A leucine sitting out on the surface is the most distinctive feature of this site. The target is a peptidase inhibitor family I36 protein from Streptomyces, and the binder is a 93-residue minibinder. Structures and binding effects alike are computed here, not measured, so whether any of these designs really binds is unknown.

Target sequence: MPKNNSTAMRALVVAGATALSTLALGVSGASASSHTCTYDNACLYENAELEGMYLDSNSSLAMWSLSRYAGQPDTYGKSPYMGDGVKTNASSLDNWDIDSVIGVFYNSSYRGPCFTVGAYKRAMNFKSVTLSGGGGVANDRMNSHQFNNAC

Starting binder sequence: MKTLKLSKGDNSVVVYRDGDSYRLEFKVGDYKLELEYDPETGDEYVVDDDDDLPENGILTKEIANKIVELFREAIDALENNEELSFYYKEIEL

Predicted structure:
């Protein structure tokens, strides 16, 4: 049995290398977070102007109020729903699918008053969008979107 | 009150009429979700159960879409006094 000394020498291998430079990030962490939409996705945003919490979706969503915003857990470790339990609170949409239009619908399951976001276009503020069929403005009311289904 | 139920092991989807509305109750293990459909608004809502939804787990976008589709089909069946006659292999979790 080799022993004794070689194992003691191995303690040297655990030379703790403390990285002192890890504190020099200097990130302001300020406000105006800017999310770049994922290619070929519909990107839904809490606030107008593609701001706030967001969700990138590579597919149609039949019910926005079942979806949570990504990347911003609350104090309980959960991201909020895109709706607050009554209606979605998404306020802008960025369509990064160059080949598809997106129908955005008041009701779940791609139904009800709606509007369209063209391929590679944006709806920067749902308050400025008038829904089909006399449905009023889209602000804080939409609950589904479907690729390739123009309103 | 009519009730339509699909179940497999500990997983289930139950849809029923509750007064002038419809409800769906979805269960996978300990995870539970309840939706309400109000025919006056024509929309489904999450009935807030505040149970922890897994951030990356059971309620994927694909599963959520299938639940909503099932809910609509079940509502149509209940409106027409029919048994559920759909083929539900895609709710396997």
């Amino acid at each position: 049995m080799p022993k004794n000394n070689s194992t003691a020498m191995r303690a040297l291998v655990v030379a703790g290398a403390t990285a002192l430079s890890t504190l020099a990030l200097g990130v302001s962490g300020a406000s105006a977070s800017s999310h770049t939409c994922t290619y070929d996705n519909a990107c839904l945003y809490e606030n107008a102007e593609l701001e706030g919490m967001y969700l990138d979706s590579n597919s149609s969503l039949a019910m926005w109020s079942l979806s949570r915003y990504a990347g911003q857990p609350d104090t309980y470790g959960k991201s909020p729903y895109m709706g607050d339990g009554v209606k979605t609170n998404a306020s802008s949409l960025d369509n990064w699918d160059i080949d598809s239009v997106i129908g955005v619908f008041y009701n779940s399951s791609y139904r009800g008053p709606c509007f369209t976001v063209g391929a590679y276009k944006r709806a920067m503020n749902f308050k400025s969008v008038t829904l089909s069929g006399g449905g009023g403005v889209a602000n804080d009311r939409m609950n589904s979107h479907q690729f390739n289904n123009a309103c | 009150m009519k009730t339509l139920k699909l179940s497999k092991g500990d997983n289930s989807v139950v849809v029923y009429r509750d007064g002038d509305s419809y409800r769906l109750e979805f269960k996978v293990g300990d995870y539970k979700l309840e939706l309400e459909y109000d025919p006056e608004t024509g929309d489904e809502y999450v009935v807030d159960d505040d149970d922890d939804l897994p951030e990356n787990g059971i309620l994927t976008k694909e599963i959520a879409n299938k639940i909503v589709e099932l809910f609509r089909e079940a509502i149509d069946a209940l409106e027409n006094n029919e048994e559920l006659s759909f083929y539900y292999k895609e709710i396997e979790l």

That leucine is the target's L66. In the starting model, five binder residues lean on it: L33, L35, V46, L59 and A64. M63 extends the greasy patch. Beside it runs a polar loop, N107 to R111, faced by the binder's T41, G42, D43 and E44. On helix 2, the binder's N65 and R72 reach S60, A62, S108 and R111.

Each variant below is compared with the parent, meaning the best design so far. Try to answer each question before reading on.

### Variant 1: L35M and L59H

Q: If we introduce L35M on strand 4 and L59H in a loop, should we expect the binder to improve?

A: No, expect a predicted decline. In the parent, L35 rests against M63 and L66, and L59 also covers L66. The model places neither new side chain dependably. Histidine is more polar than leucine, which probably suits a greasy neighbor less well, but the two substitutions aren't separated. The parent stays.

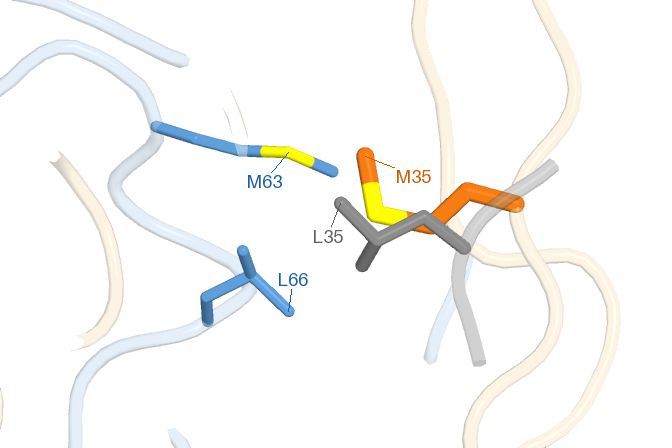
Close-up of L35M near target residues M63 and L66, with the old side chain in gray, the new one in orange and the target in blue. In every panel, a dashed line is a polar contact in that particular model; the text counts only contacts that most of the models share.

### Variant 2: V46L

Q: Hey, V46L on strand 5: good idea or bad idea for binding?

A: Neither, really. Predicted binding holds about steady. V46 touches L66 in the parent, while L46 leans on Y81 instead, and the binder's N65 picks up a contact with L61. Both side chains are greasy, so one contact probably makes up for the other. The parent stays.

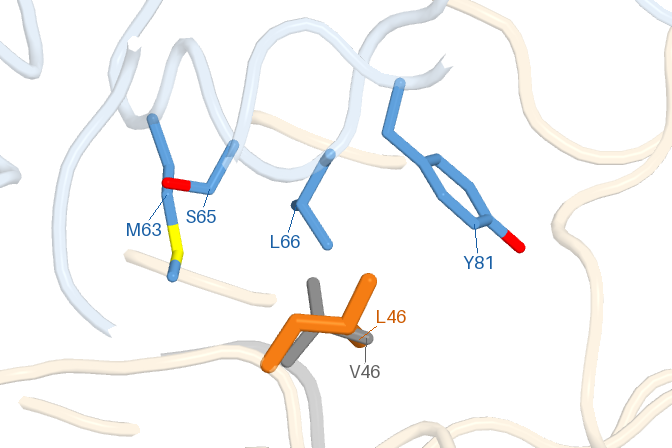
Close-up of V46L with target residues M63, S65, L66 and Y81.

### Variant 3: L35F, G42T and D43L

Q: Tag the L35F, G42T and D43L variant with one of: better, worse, tie.

A: Worse, by prediction. The parent has L35 on M63 and L66, a hydrogen bond from G42's backbone to N107, and a salt bridge from D43 to K87, plus D43 hydrogen bonds to S108 and N143. None of the three replacements gets a trustworthy placement. Leucine at 43 can't form that salt bridge or those side-chain hydrogen bonds, a likely part of the loss, though the blame can't be divided. The parent stays.

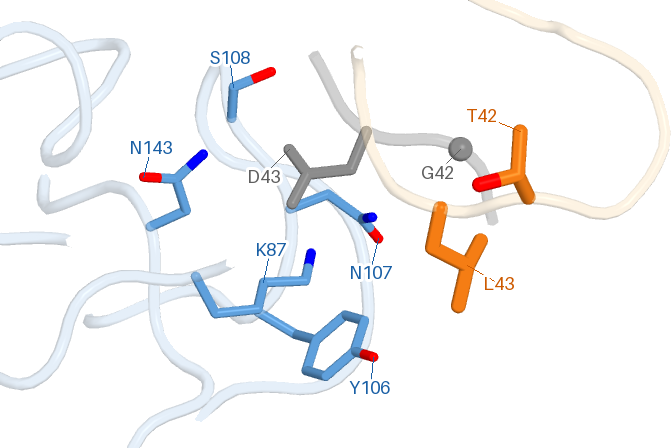
Close-up of G42T and D43L, laid onto the earlier design's pose, with target residues K87, Y106, N107, S108 and N143.

### Variant 4: N65T and R72Q

Q: Which direction does the affinity for the target move with N65T and R72Q, both on helix 2?

A: Downward, the model predicts. N65's side chain hydrogen-bonds to the backbone of S60 and A62. R72 hydrogen-bonds to S108 and lies along R111, despite their matching charges. Neither new residue is positioned with confidence. Threonine is shorter than asparagine and may not span both partners, but R72Q could matter as much. The parent stays.

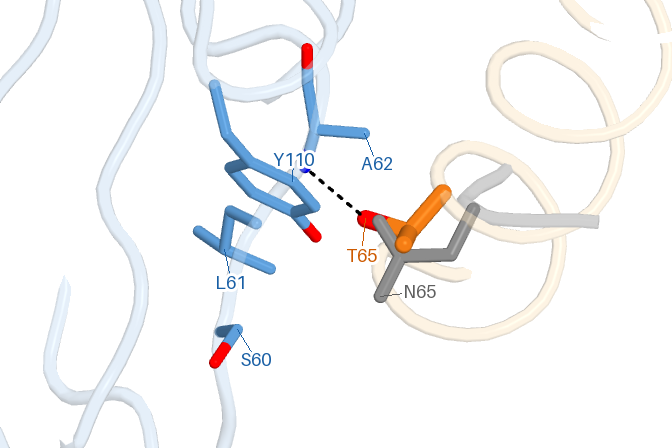
Close-up of N65T with target residues S60, L61, A62 and Y110.

### Variant 5: D43Q

Q: If we introduce D43Q on strand 5, should we expect the binder to improve?

A: No, expect a predicted decline. This substitution stands alone, so the result belongs to position 43. D43 pairs with K87 and hydrogen-bonds to S108 and N143, whereas Q43 has no reliable placement. Glutamine can still hydrogen-bond but carries no charge, so the missing negative charge is the likely problem. The parent stays.

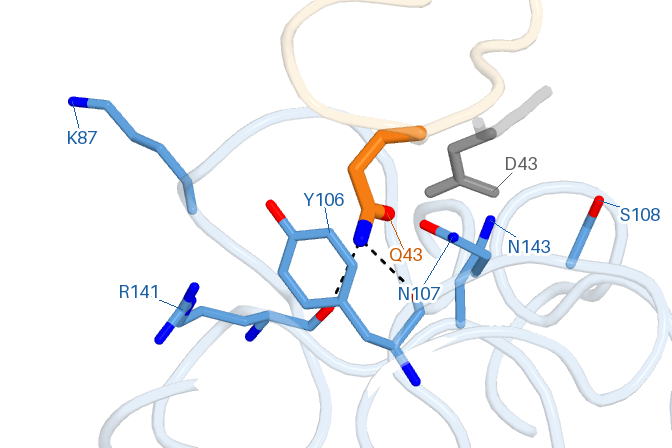
Close-up of D43Q with target residues K87, Y106, N107, S108, R141 and N143.

### Variant 6: L35E

Q: Hey, L35E on strand 4: good idea or bad idea for binding?

A: Bad idea; predicted binding drops. L35 sits against M63 and L66, and the model can't settle E35 there. A charged side chain probably pays a price beside two greasy ones. The parent stays.

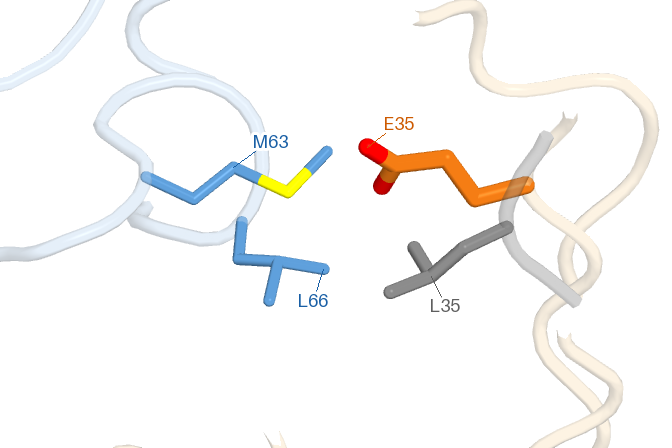
Close-up of L35E, laid onto the earlier design's pose, with target residues M63 and L66.

### Variant 7: G42D

Q: Tag the G42D variant, changed on strand 5, with one of: better, worse, tie.

A: Better, and by a large predicted margin. The backbone hydrogen bond to N107 survives, and D42 adds a salt bridge to R111. Next door, E44 gains hydrogen bonds to S108 and S109, while D52 now rests on K78. V46 gives up L66, and R72 gives up its hydrogen bond to S108. Glycine has no side chain to offer R111, so the new opposite charge is the likely main gain. This variant becomes the parent.

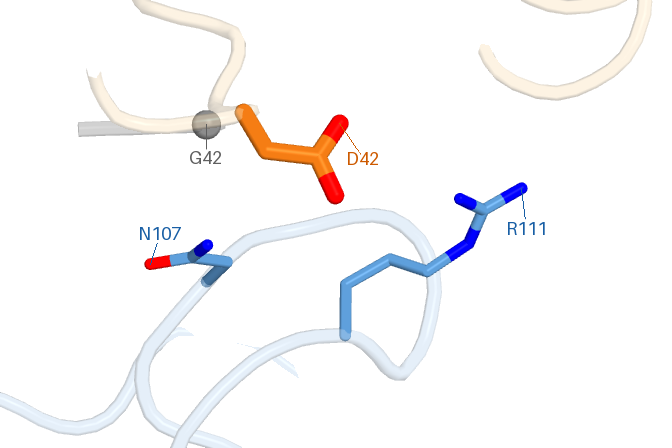
Close-up of G42D with target residues N107 and R111.

### Variant 8: D42A, D43Q and E44V

Q: Which direction does the affinity for the target move with D42A, D43Q and E44V, three neighbors on strand 5?

A: Downward, and far, in the prediction. In the parent, D42 pairs with R111, D43 hydrogen-bonds to S108, and E44 hydrogen-bonds to S108 and S109 while resting on M63. All three replacements lack a dependable pose. The variant strips three negative charges from a stretch facing a polar loop and R111, which probably hurts, but the shares can't be told apart. The parent stays.

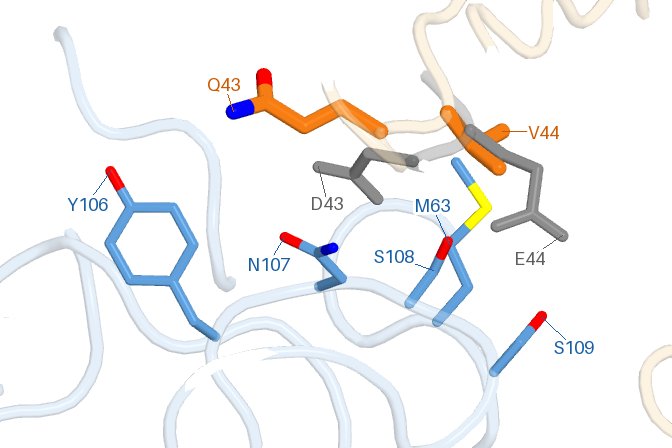
Close-up of D43Q and E44V, laid onto the earlier design's pose, with target residues M63, Y106, N107, S108 and S109.

### Variant 9: L33M, Y45R and R72K

Q: If we introduce L33M on strand 4, Y45R on strand 5 and R72K on helix 2, should we expect the binder to improve?

A: No, expect a large predicted decline. L33 covers L66, Y45 only grazes M63, and R72 lies against S109 and R111 with a hydrogen bond to S109. No replacement is placed with confidence. L33M and R72K are mild changes in character, and Y45 makes little contact, so the contacts don't explain the size of the drop. The parent stays.

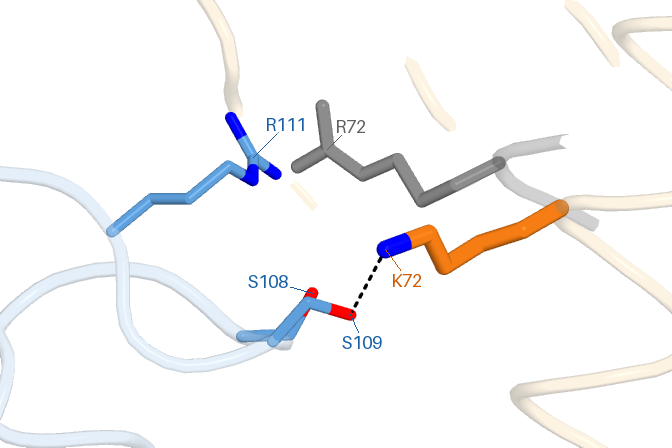
Close-up of R72K with target residues S108, S109 and R111.

### Variant 10: D43P and V46T

Q: Hey, D43P with V46T, both on strand 5: good idea or bad idea for binding?

A: Bad idea; predicted binding drops sharply. D43 touches N107 and hydrogen-bonds to S108, while V46 has only light contact with M63, S65 and L66. Neither new side chain finds a firm position. Proline has no charge and no side-chain hydrogen bond to give S108, a plausible cause, though V46T isn't ruled out. The parent stays.

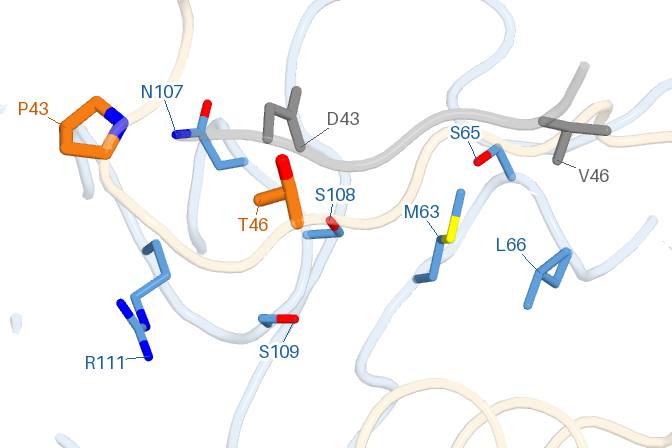
Close-up of D43P and V46T, laid onto the earlier design's pose, with target residues M63, S65, L66, N107, S108, S109 and R111.

### Variant 11: D42S and A64M

Q: Tag the variant with D42S on strand 5 and A64M on helix 2: better, worse or tie?

A: Worse, by a wide predicted margin. D42 holds R111 through a salt bridge, and little A64 sits against L66. Both replacements are left without a reliable pose. Serine is polar but uncharged, so it can't keep the salt bridge. That may explain part of the loss, with the bulkier methionine an open question. The parent stays.

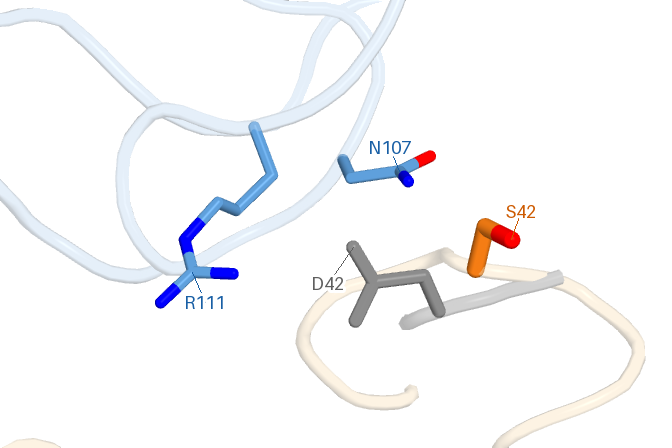
Close-up of D42S, laid onto the earlier design's pose, with target residues N107 and R111.

### Variant 12: D49L and P54S

Q: Which direction does the affinity for the target move with D49L on strand 5 and P54S on helix 1?

A: Upward, the model predicts. Neither D49 nor P54 has a steady target contact in the parent. L49 now rests on Y81, and S54 hydrogen-bonds to R68. V46 gains a backbone hydrogen bond to G85, and D51 takes over from D52 in pairing with K78, while T41 loses its hydrogen bond to N107. Two idle positions gaining contacts probably helps, but the pair can't be split. This variant becomes the parent.

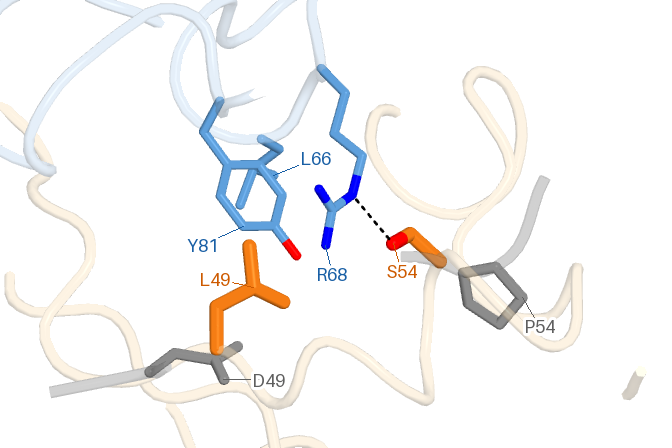
Close-up of D49L and P54S with target residues L66, R68 and Y81.

### Variant 13: E44R and R72F

Q: If we introduce E44R on strand 5 and R72F on helix 2, should we expect the binder to improve?

A: No, expect a steep predicted decline. E44 pairs with R111, hydrogen-bonds to S108 and touches M63. R72 rests on S109. The new side chains have no settled positions. Arginine at 44 turns an attraction to R111 into a likely repulsion, though R72F may contribute too. The parent stays.

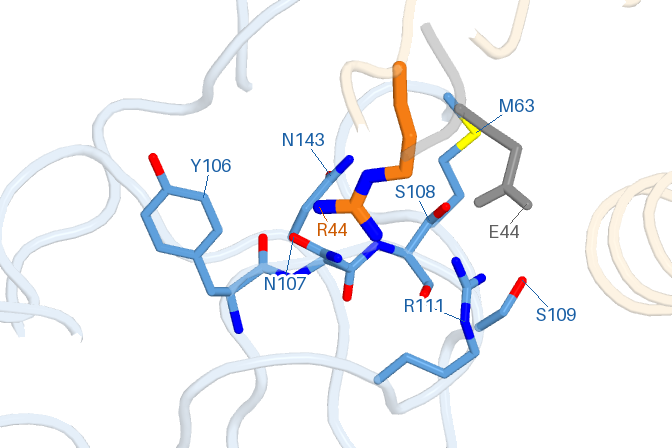
Close-up of E44R, laid onto the earlier design's pose, with target residues M63, Y106, N107, S108, S109, R111 and N143.

### Variant 14: R72D

Q: Hey, R72D on helix 2: good idea or bad idea for binding?

A: Neither, really. Predicted binding stays about level. R72 sits on S109 with its charge facing the like charge of R111. D72 hydrogen-bonds to S109 and forms a salt bridge with R111. T41, L49 and D50 also gain contacts, but E44 pulls away from M63 and S108. That loss may cancel the better charge match. The parent stays.

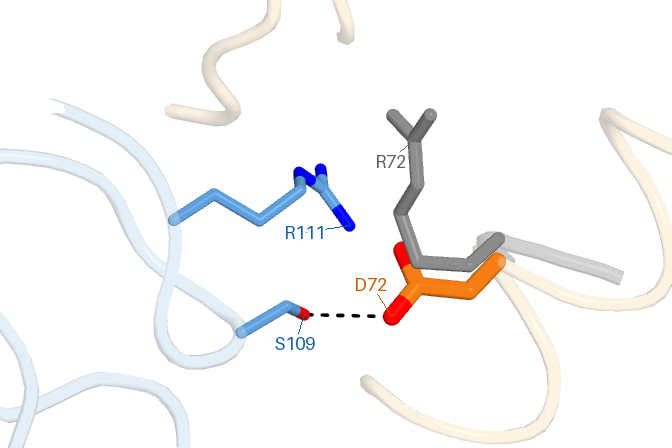
Close-up of R72D with target residues S109 and R111.

### Variant 15: L49Q, K61A and I91L

Q: Tag the variant with L49Q on strand 5, K61A on helix 2 and I91L on helix 3: better, worse or tie?

A: Better, by prediction. Q49 keeps the contact with Y81. K61 gives up a hydrogen bond to the backbone of D56 and its place on L61, and A61 makes only slight contact there. Residue 91 has no steady target contact before or after. T41 regains its hydrogen bond to N107, and R72 gains one to S109. The contacts at the changed positions don't explain the gain, and no single substitution can claim it. This variant becomes the parent.

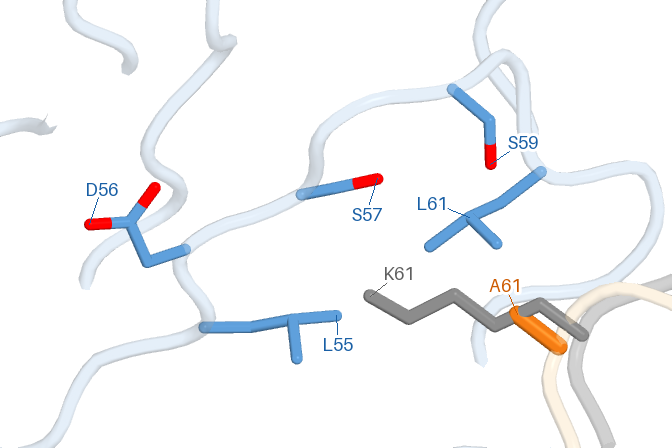
Close-up of K61A with target residues L55, D56, S57, S59 and L61.

### Variant 16: S54F

Q: Which direction does the affinity for the target move with S54F on helix 1?

A: Downward, by a large predicted step. S54 hydrogen-bonds to R68. F54 leans on S67 and R68 instead, and nearby D51 loses both its salt bridge with R68 and its hydrogen bond to Y81. The bulky aromatic ring probably disturbs this polar corner. The parent stays.

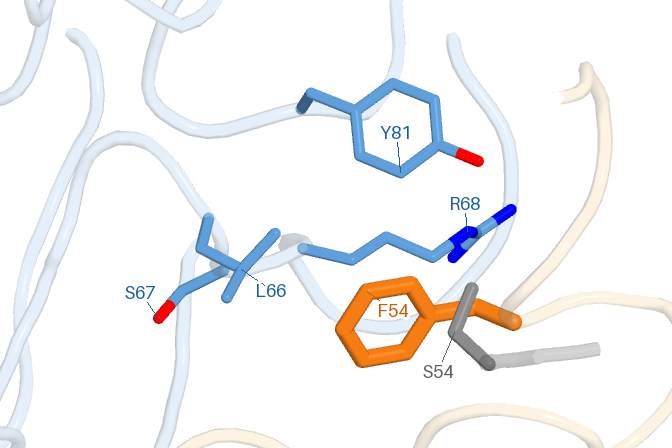
Close-up of S54F with target residues L66, S67, R68 and Y81.

### Variant 17: Q49L

Q: If we introduce Q49L on strand 5, should we expect the binder to improve?

A: No, expect no meaningful change in the prediction. Both Q49 and L49 rest on Y81, and S54 adds a hydrogen bond to Y81 in the variant. Contact with Y81 probably matters more here than whether the side chain is polar. The parent stays.

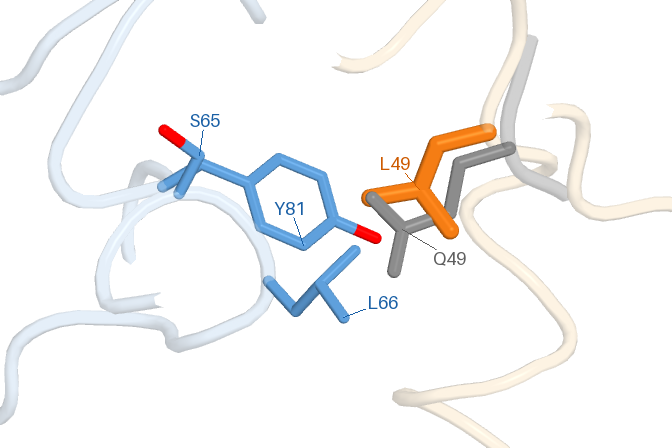
Close-up of Q49L with target residues S65, L66 and Y81.

### The best design

The best design overall is the variant with L49Q, K61A and I91L, built on G42D and P54S. It is predicted to bind far better than the starting design.

Final binder sequence: MKTLKLSKGDNSVVVYRDGDSYRLEFKVGDYKLELEYDPETDDEYVVDQDDDLSENGILTAEIANKIVELFREAIDALENNEELSFYYKELEL

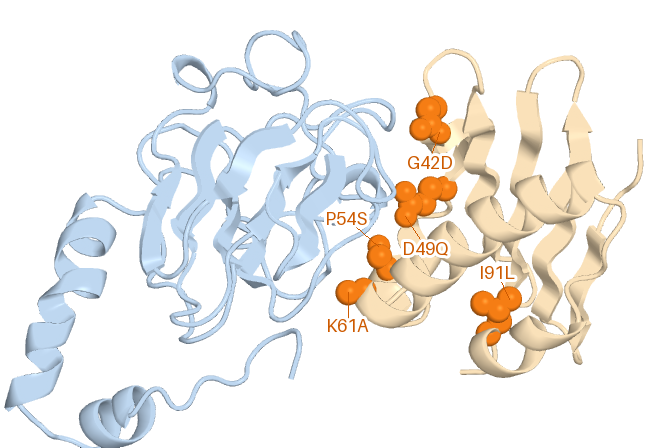
The whole final complex, with the target in pale blue, the binder in pale orange and the side chains that differ from the start as orange spheres.

### What this target wants from a binder

The predictions favor negative charge on strand 5, facing the polar loop. Aspartate at 42 reaches R111, and its arrival alone brings a large gain; alanine and serine there appear only in losing combinations. Aspartate at 43 serves S108, and even glutamine alone costs affinity in the model. Glutamate at 44 also looks worth keeping, though valine and arginine were tried only alongside other changes.

Facing M63 and L66, the predictions favor leucine at 35. Glutamate fails there alone, while methionine and phenylalanine fail in company. L33 and A64 fill the same patch, but their replacements were never tested singly. Position 46 accepts valine or leucine about equally.

Near Y81 and R68, position 49 takes leucine or glutamine, while position 54 favors small, polar serine and not phenylalanine. On helix 2, N65 is worth keeping for its hydrogen bonds to S60 and A62, with some doubt because its one replacement came paired. Position 72 tolerates arginine or aspartate.

What to avoid, as far as the predictions go, is losing negative charge opposite the N107 to R111 loop, putting charge against M63 and L66, or forcing bulk in beside R68.